# Substitutions in an antibody against a Dictyostelium carrier domain-containing protein

The target is a carrier domain-containing protein from Dictyostelium: MGKIDKSKNEEKLKKIIAKYLGTKIEKIELSTLITNTAETRPYGKLFELYAKIEKEFDIQVPVEDMDKIKTVLNCLNYINYHQEN

The starting antibody Fv, with heavy (HC) and light (LC) chains each numbered sequentially: VH: DVQLQESGPSLVKPSQTLSLTCSVTGDSITSGAWSWIRKFPGNRLEYMGYVAYKDKTAYNPSLKSRISITRDTSKNQYYLDLNSVTTEDTATYYCANLDYDYWGQGTLVTVSA VL: DIVLTQSPATLSVTPGNSVSLSCRASQSVGKNLHWYQQKSHESPRLLIKFATTLESGIPSRFSGSGSGTDFTLSINSVETEDFGMYFCQQDGNFRFTFGGGTKLEIK

Predicted complex (target, then binder):
């Protein structure tokens, strides 16, 4: 049972989001939106994004919770909470 | 070419379970989200729900206690079960994948005593 | 859920004239608003995706505009094959919804 490394989680998440958005990690801020892109239909890349997050952070994200996650910060808080609990 | 085809009963009695099958050919259902949508008399459309990767589901809240959408990837089929139907559930039922604009032909299901 | 309100419910038009159909969302969907056409005895067909992008194979007389909560489908010089039902659909969240529809009919 290791303690949650929130700084490491932020770095990992930003790398995943940068790849998902097709941009450099330096352009990813905590306020960056992940659900309001023109290509966020759930059949496409957004479900791939969540599958990568679930695997990387060893968490599960039910679809009803996905609606609550709009920004990188929202996603990071979700990850940190569900790794602690 | 991708084809979606609905199958199941055309007549269901009130209080019974409406069960439909969508058979998919030309593409695999293992990825993406696979939907059920219905059109009421009077031409309103209602999005019912979908089943997606890892069997994740999303359902219309008005149906949440009555609806189940499942899949069998080995048969490349996905299913609608709607419990405790009433005459208000009479509609044409479509299976669909909206990301690619795939639609079945639709099947009329009448709920009548 | 996000309610999509379409107006008018019925729109009567003489072929050759132009029309606009309205869809208003109860909360912002960004650009995640799509337009479908359904003719009698057919399955729905996608016309416009992401509010403004014309689907391949759809005539250029169709166009879409808007973002957030207010959206418009425009048909420039309506043709006889355009009569039928038009629906907006949102996927700005994971609980997709359709609007109530607008019937486009000959005047």
């Amino acid at each position: 049972m290791g303690k949650i490394d929130k700084s490491k989680n932020e770095e990992k998440l930003k790398k995943i989001i940068a790849k998902y958005l097709g941009t450099k990690i330096e352009k990813i801020e905590l306020s960056t939106l992940i659900t309001n892109t023109a290509e966020t239909r759930p059949y496409g890349k957004l479900f791939e994004l969540y599958a990568k997050i679930e695997k990387e952070f060893d968490i599960q994200v039910p679809v009803e919770d996905m609606d609550k996650i709009k920004t990188v910060l929202n996603c990071l808080n979700y990850i940190n909470y569900h790794q602690e609990n | 070419d991708v084809q979606l085809q609905e199958s199941g009963p055309s007549l269901v009695k009130p209080s019974q379970t409406l069960s439909l099958t969508c058979s998919v050919t030309g593409d695999s259902i293992t990825s993406g989200a696979w939907s059920w949508i219905r059109k009421f008399p009077g031409n309103r459309l209602e999005y019912m729900g979908y089943v997606a990767y890892k069997d994740k589901t999303a359902y219309n809240p008005s149906l949440k206690s009555r609806i189940s959408i499942t899949r069998d990837t080995s048969k490349n089929q996905y299913y609608l079960d709607l419990n405790s139907v009433t005459t208000e559930d009479t509609a044409t039922y479509y299976c669909a994948n909206l990301d690619y604009d795939y639609w079945g032909q639709g099947t009329l299901v009448t709920v009548s005593a | 859920d996000i309610v999509l309100t379409q107006s008018p419910a019925t729109l009567s038009v003489t072929p050759g004239n132009s029309v606009s159909l309205s869809c208003r969302a109860s909360q912002s969907v960004g650009k995640n608003l799509h337009w479908y056409q359904q003719k009698s005895h057919e399955s729905p067909r996608l016309l416009i995706k992401f509010a403004t992008t014309l689907e391949s194979g759809i005539p250029s007389r169709f166009s879409g505009s808007g973002s957030g909560t207010d959206f418009t489908l425009s048909i420039n010089s309506v043709e006889t094959e355009d009569f039928g039902m038009y629906f907006c659909q949102q996927d700005g969240n994971f609980r997709f919804t359709f609007g109530g529809g607008t019937k486009l009919e000959i005047k």

All structures and changes in binding described here are computed predictions, not measurements.

## The HC and LC loops around target Phe47 and Tyr43

What happens when the starting design takes HC K56R and LC N93L?

Prediction: The model finds it less likely to bind. In CDR-H2, HC Arg56 keeps lysine's salt bridge to target Glu54 and hydrogen bond to the Val61 backbone, while trading contact with Val63 for Phe47. In CDR-L3, LC Leu93 presses against target Asp67, a poor partner for a hydrocarbon side chain. LC Phe94 also loses target Val63. Either substitution could be responsible, and the starting design remains the current lead.

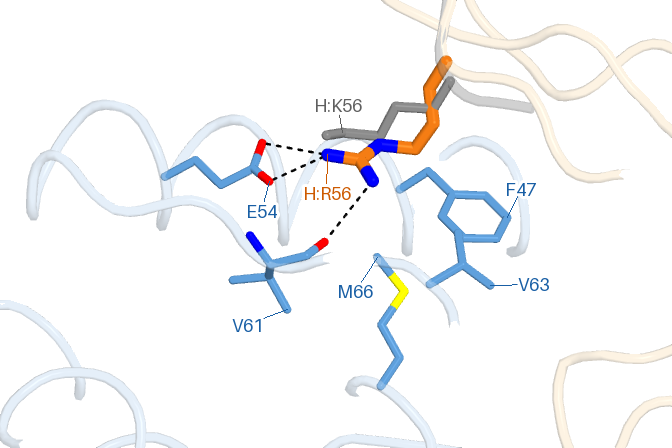
HC K56R near target Phe47, Glu54 and Val61, with the old binder overlaid on the new pose, the old side chain gray, the new one orange and target residues blue. These views use one predicted model apiece and draw its polar contacts as dashes; only those that persist from model to model count as bonds in the text.

How does LC G92S/F94I fare in CDR-L3?

Prediction: Binding is about as likely as before, and the pair is set aside. LC Ile94 retains target Val63 and Asp67 and adds Tyr43, but gives up phenylalanine's contacts with Pro42, Leu46, Phe47 and Met66. LC Ser92 only grazes the target, as glycine did. A ring at LC 94 seems dispensable.

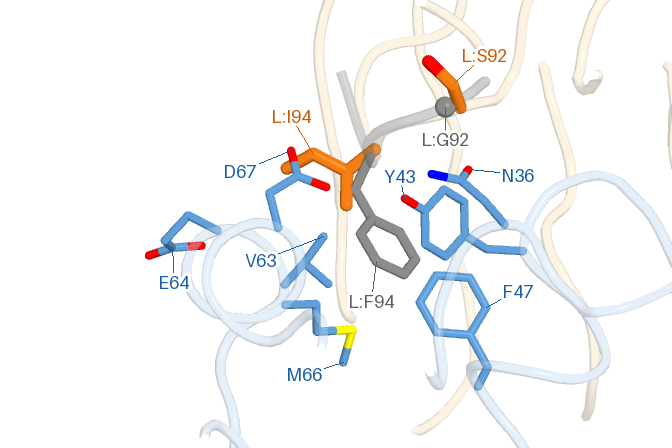
LC G92S/F94I with target Tyr43, Phe47, Val63 and Asp67.

What does HC D99E do in CDR-H3?

Prediction: The modelled chance of binding hardly moves, so the lead stays. Glutamate carries the same charge one carbon farther out and rests against target Tyr43, just as aspartate does.

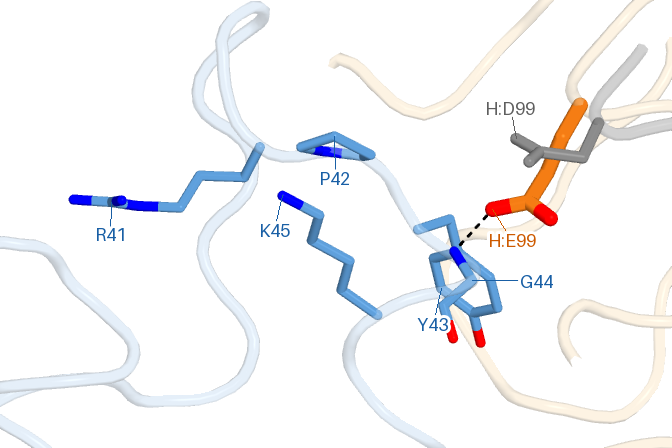
HC D99E beside target Pro42, Tyr43 and Gly44.

What follows from LC D91N, which removes a charge from CDR-L3?

Prediction: This design is more likely to bind, by the model, and becomes the current lead. LC Asp91 formed a salt bridge with target Arg41 and touched Pro42, whereas asparagine only brushes Tyr43. The pose shifts: HC Leu98, LC His34 and LC Phe50 release target Arg41, while HC Tyr53, HC Lys54 and HC Asp99 gain target Glu48, Ala51 and Pro42, respectively. The salt bridge may have held the antibody in a less favorable position.

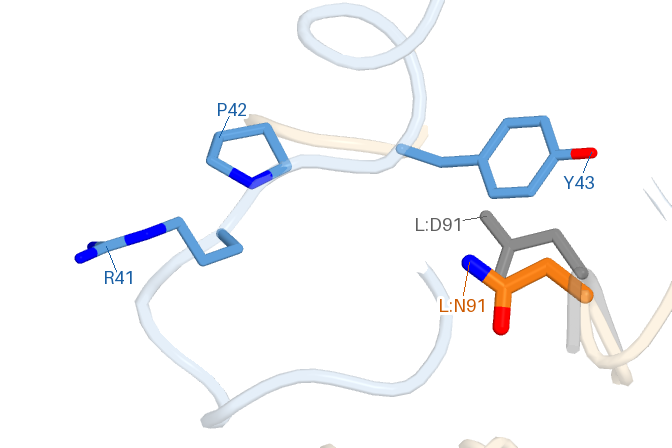
LC D91N with target Arg41, Pro42 and Tyr43.

With LC Asn91 in place, what is the effect of HC D99E?

Prediction: Here the model rates binding as less likely, and aspartate stays. Both acids hydrogen-bond to the backbone of target Tyr43 and Gly44, but glutamate no longer nestles against Tyr43. That loss may matter, although LC Phe94 gains hydrophobic contacts at the same time.

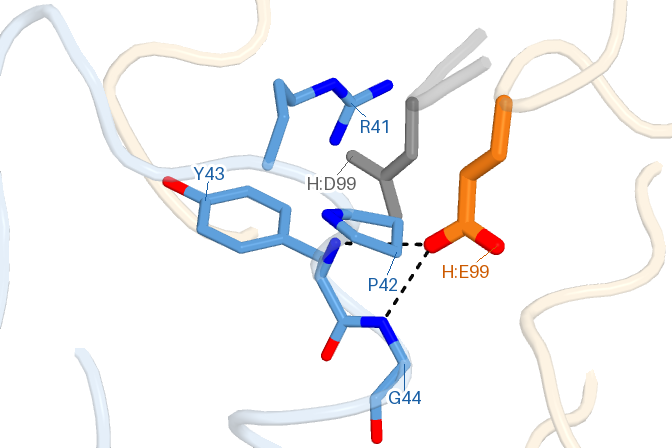
HC D99E against target Pro42, Tyr43 and Gly44 in the LC Asn91 design.

## The HC face along the target helix

Where does HC Y50R/Y53F take the design?

Prediction: It becomes far less likely to bind, by the model, and is dropped. Both CDR-H2 positions keep their partners: target Phe47 for HC 50, and Phe47, Glu48 and Ala51 for HC 53. The contacts therefore leave the decline unexplained. Burying arginine's charge beside Phe47 may be costly, but this step cannot separate that from the lost hydroxyl at HC 53.

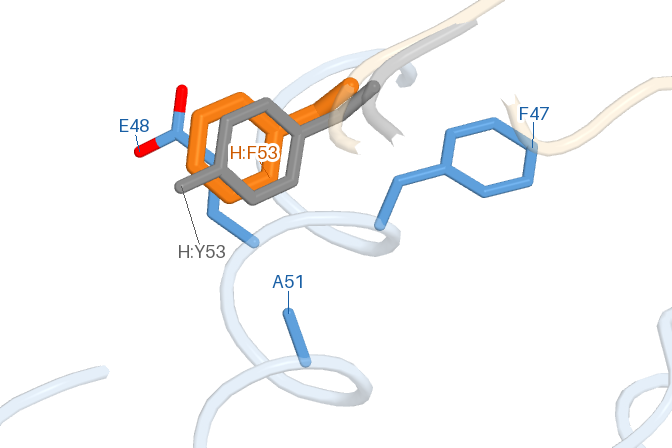
HC Y53F with target Phe47, Glu48 and Ala51.

What comes of adding a methyl group to CDR-H1 with HC G32A?

Prediction: The computed likelihood of binding falls, so glycine stays. Alanine, like glycine, scarcely reaches the target, but its neighbors rearrange. HC Ser31 and HC Tyr53 lose target Glu48, and contacts with target Arg41 return. A shift in how the loops sit may be the cause.

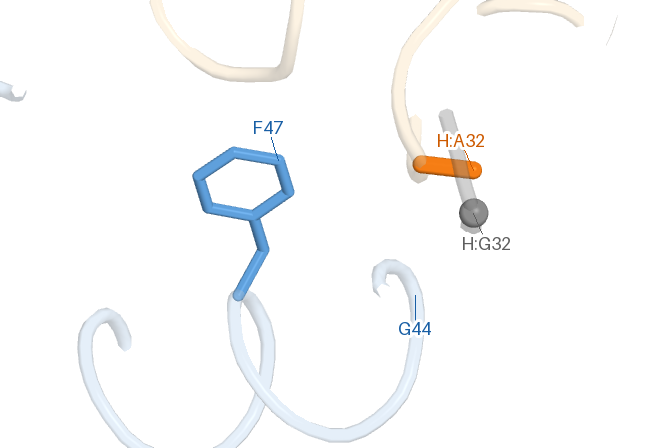
HC G32A near target Gly44 and Phe47.

And what about HC G32F at the same position?

Prediction: The model sees about the same chance of binding, and the lead is unchanged. The ring lies against target Gly44 and Lys45 without a net benefit. Since phenylalanine fits, simple crowding cannot explain the alanine result.

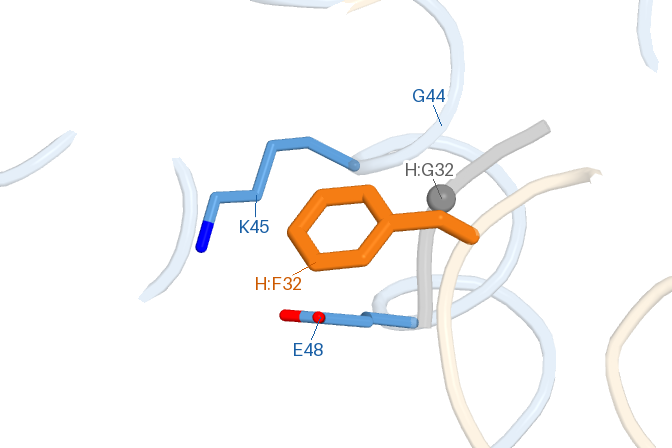
HC G32F with target Gly44, Lys45 and Glu48.

How does the lead respond to HC A52I/L98I?

Prediction: Binding is more likely in the model, and both substitutions are carried forward. In CDR-H2, HC Ile52 keeps alanine's contact with target Phe47 and extends to Val63. HC Tyr53 gains a hydrogen bond to target Glu54, while HC 98, in CDR-H3, makes no lasting contact before or after. Better filling of the hydrophobic patch is plausible, though neither substitution is tested alone.

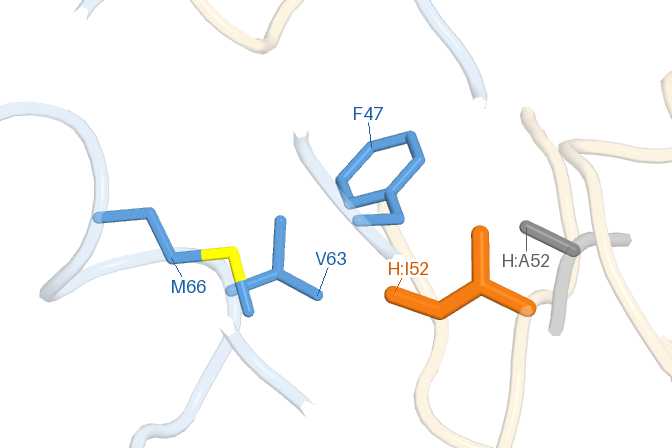
HC A52I with target Phe47, Val63 and Met66.

## The CDR3 loops and the hydrophobic patch

What does HC D99E bring to the lead that now carries HC Ile52 and Ile98?

Prediction: The design is neither clearly more nor less likely to bind, by the model, and is not kept. Glutamate reproduces aspartate's contacts with target Pro42 and Tyr43 and its hydrogen bonds to the Tyr43 and Gly44 backbone.

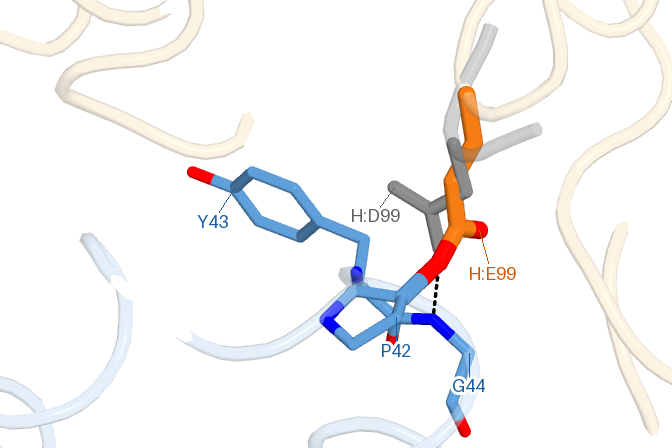
HC D99E beside target Pro42, Tyr43 and Gly44 in the HC Ile52 design.

What if HC D99E is joined by LC F94L?

Prediction: Together they raise the modelled likelihood of binding and give a new lead. LC Leu94 loses target Tyr43 but keeps Leu46, Phe47, Val63, Met66 and Asp67, including its own backbone hydrogen bond to Asp67. HC Glu99 retains the bond to the target Gly44 backbone. Because D99E alone changed little, the gain probably comes from leucine or from the pairing. Leucine may fit this helical surface more comfortably than a rigid ring.

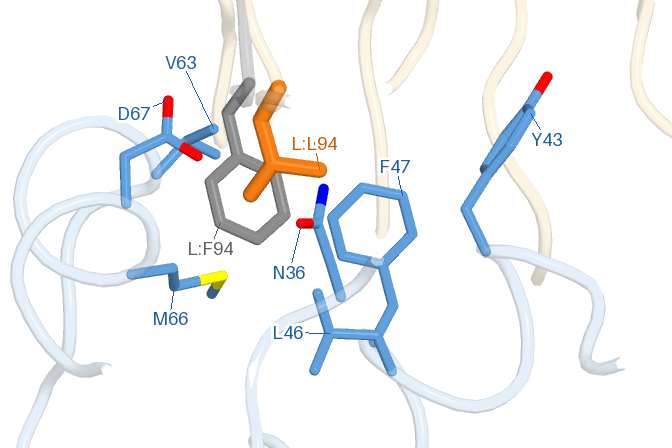
LC F94L with target Leu46, Phe47, Val63, Met66 and Asp67.

What is the result of HC I52M with LC N93H?

Prediction: By the model, this variant is much less likely to bind, and the lead stands. HC Met52 touches target Phe47 but loses Val63, while LC His93 stays at the fringe of target Asp67, as asparagine did. Such modest contact changes do not account for so large a drop, and either substitution could contribute.

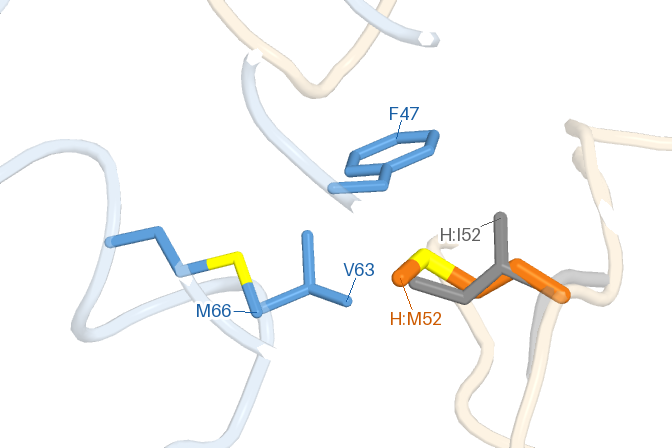
HC I52M near target Phe47, Val63 and Met66.

## CDR-H2 and the neighboring loops

How does HC Y53W/E99D compare with the current lead?

Prediction: It is less likely to bind in the model and is discarded. HC Trp53 still covers target Phe47 and Ala51 and reaches target Tyr50, but lacks tyrosine's hydrogen bond to Glu54. HC Asp99 regains a bond to the target Tyr43 backbone. The missing hydroxyl is a reasonable suspect, although the two changes are not separated.

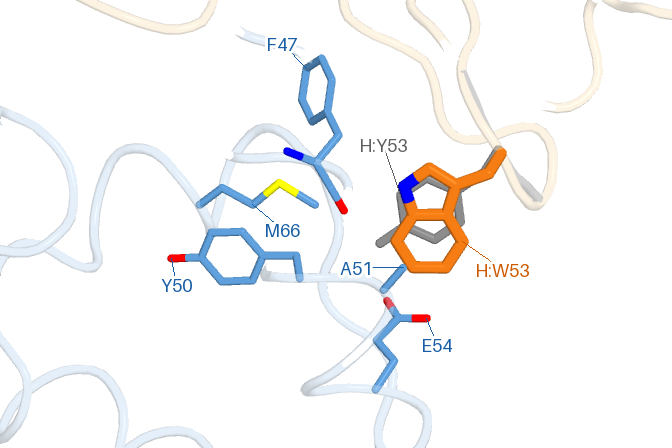
HC Y53W with target Phe47, Tyr50, Ala51 and Glu54.

What does moving the side-chain branch with HC I52L do?

Prediction: The computed chance of binding stays about level, and isoleucine is retained. Leucine holds target Phe47 and lets go of Val63. That Val63 contact thus seems inessential, and its loss alone is unlikely to explain the step with methionine.

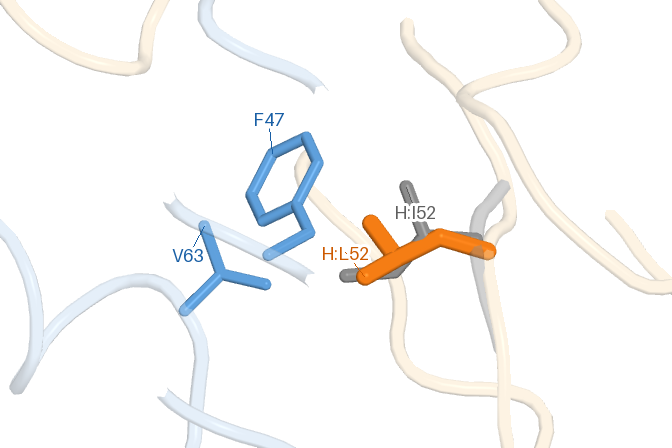
HC I52L with target Phe47 and Val63.

What happens with HC Y50T and LC L94F together?

Prediction: The model makes binding less likely, so neither is adopted. HC Thr50 no longer reaches target Phe47, and LC Phe94 trades target Leu46 for Tyr43. Both may count, since one removes a ring from the patch and the other reverses a substitution in the earlier favorable pair.

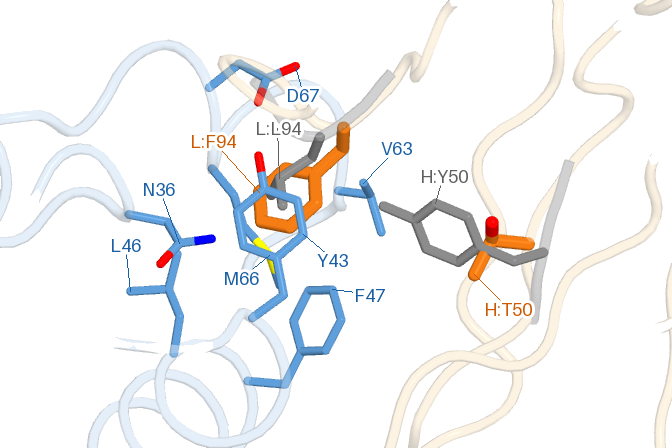
HC Y50T and LC L94F around target Tyr43, Leu46, Phe47 and Val63.

What is the effect of HC N97T, at the base of CDR-H3?

Prediction: Binding becomes far less likely, by the model, and asparagine stays. Neither residue holds a stable contact with the target. Yet HC Glu99 loses both target Tyr43 and its bond to the Gly44 backbone, and LC Leu94 loses target Leu46. HC Asn97 probably supports a loop shape that branched threonine disturbs.

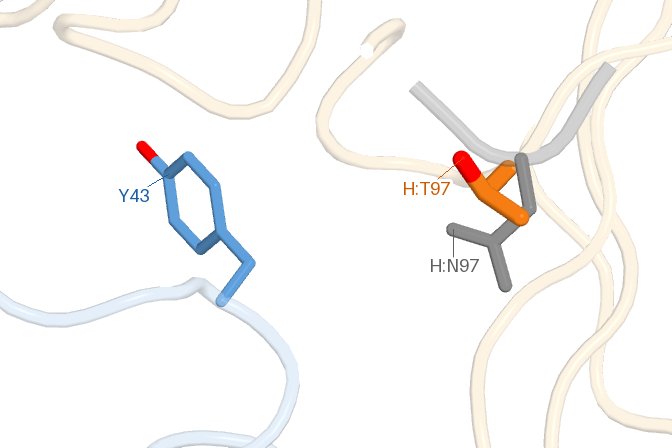
HC N97T near target Tyr43.

How do HC Y53L and LC N32F fare as a pair?

Prediction: They lower the modelled chance of binding and are not kept. HC Leu53 touches target Phe47 and Glu48 but loses Ala51 and Glu54, and HC Lys54 loses its salt bridge to that glutamate. In CDR-L1, LC Phe32 merely skims target Asn36 and Thr37. The weaker hold on target Glu54 is a plausible cause, though the LC change may contribute.

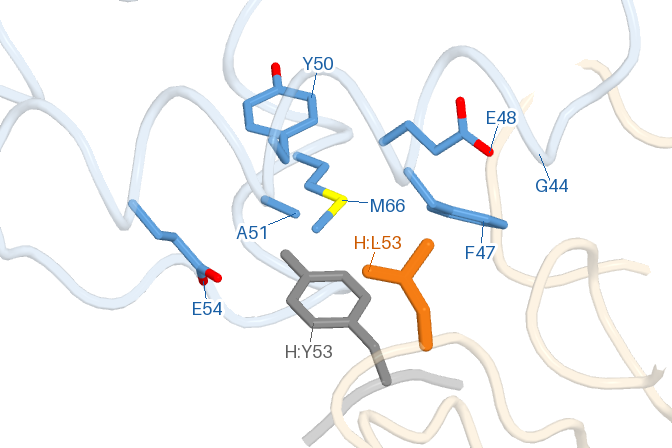
HC Y53L with target Phe47, Glu48, Ala51 and Glu54.

What does removing a hydroxyl with HC Y50F change?

Prediction: The design is about equally likely to bind, by the model, and tyrosine remains. Phenylalanine preserves the contact with target Phe47 and adds Val63, suggesting that the ring matters more here than the hydroxyl.

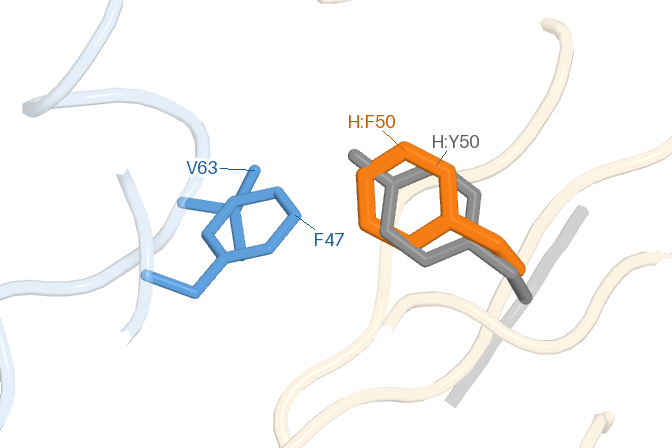
HC Y50F with target Phe47 and Val63.

## The whole interface

The best design carries HC A52I/L98I/D99E and LC D91N/F94L. The model rates it far more likely to bind than the starting design and is confident in its interface.

Its sequence is: VH: DVQLQESGPSLVKPSQTLSLTCSVTGDSITSGAWSWIRKFPGNRLEYMGYVIYKDKTAYNPSLKSRISITRDTSKNQYYLDLNSVTTEDTATYYCANIEYDYWGQGTLVTVSA VL: DIVLTQSPATLSVTPGNSVSLSCRASQSVGKNLHWYQQKSHESPRLLIKFATTLESGIPSRFSGSGSGTDFTLSINSVETEDFGMYFCQQNGNLRFTFGGGTKLEIK

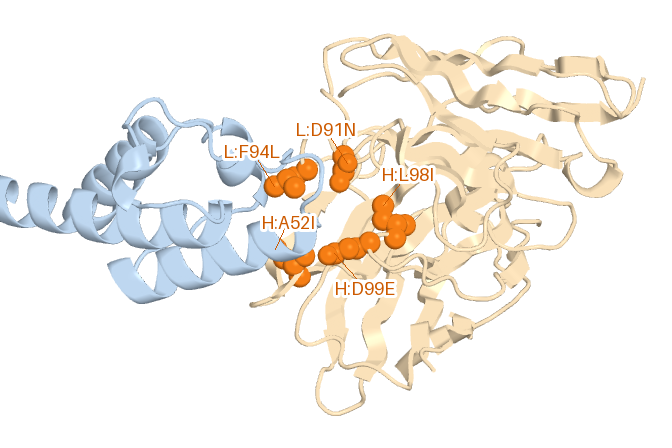
The whole final complex, with the target pale blue, the binder pale orange and side chains that differ from the start as orange spheres.

The predictions favor hydrophobic cover over the target's Leu46, Phe47, Val63 and Met66, supplied by an aromatic ring at HC 50, isoleucine or leucine at HC 52, and leucine at LC 94. Beside that patch, they favor HC Tyr53, HC Lys54 and HC Lys56 converging on target Glu54.

At target Pro42, Tyr43 and Gly44, the preferred arrangement has an acid at HC 99 bonding to the backbone, with LC Asn91 and LC Phe96 against Tyr43. Neutral asparagine at LC 91 is preferred to the aspartate that pairs with target Arg41, and HC Asn97 is worth preserving despite making no steady contact.

The predictions argue against threonine at HC 97 and alanine at HC 32. With less certainty, because these changes came in pairs, they also discourage arginine or threonine at HC 50, methionine at HC 52, arginine at HC 56, and replacing HC Tyr53 or LC Asn93.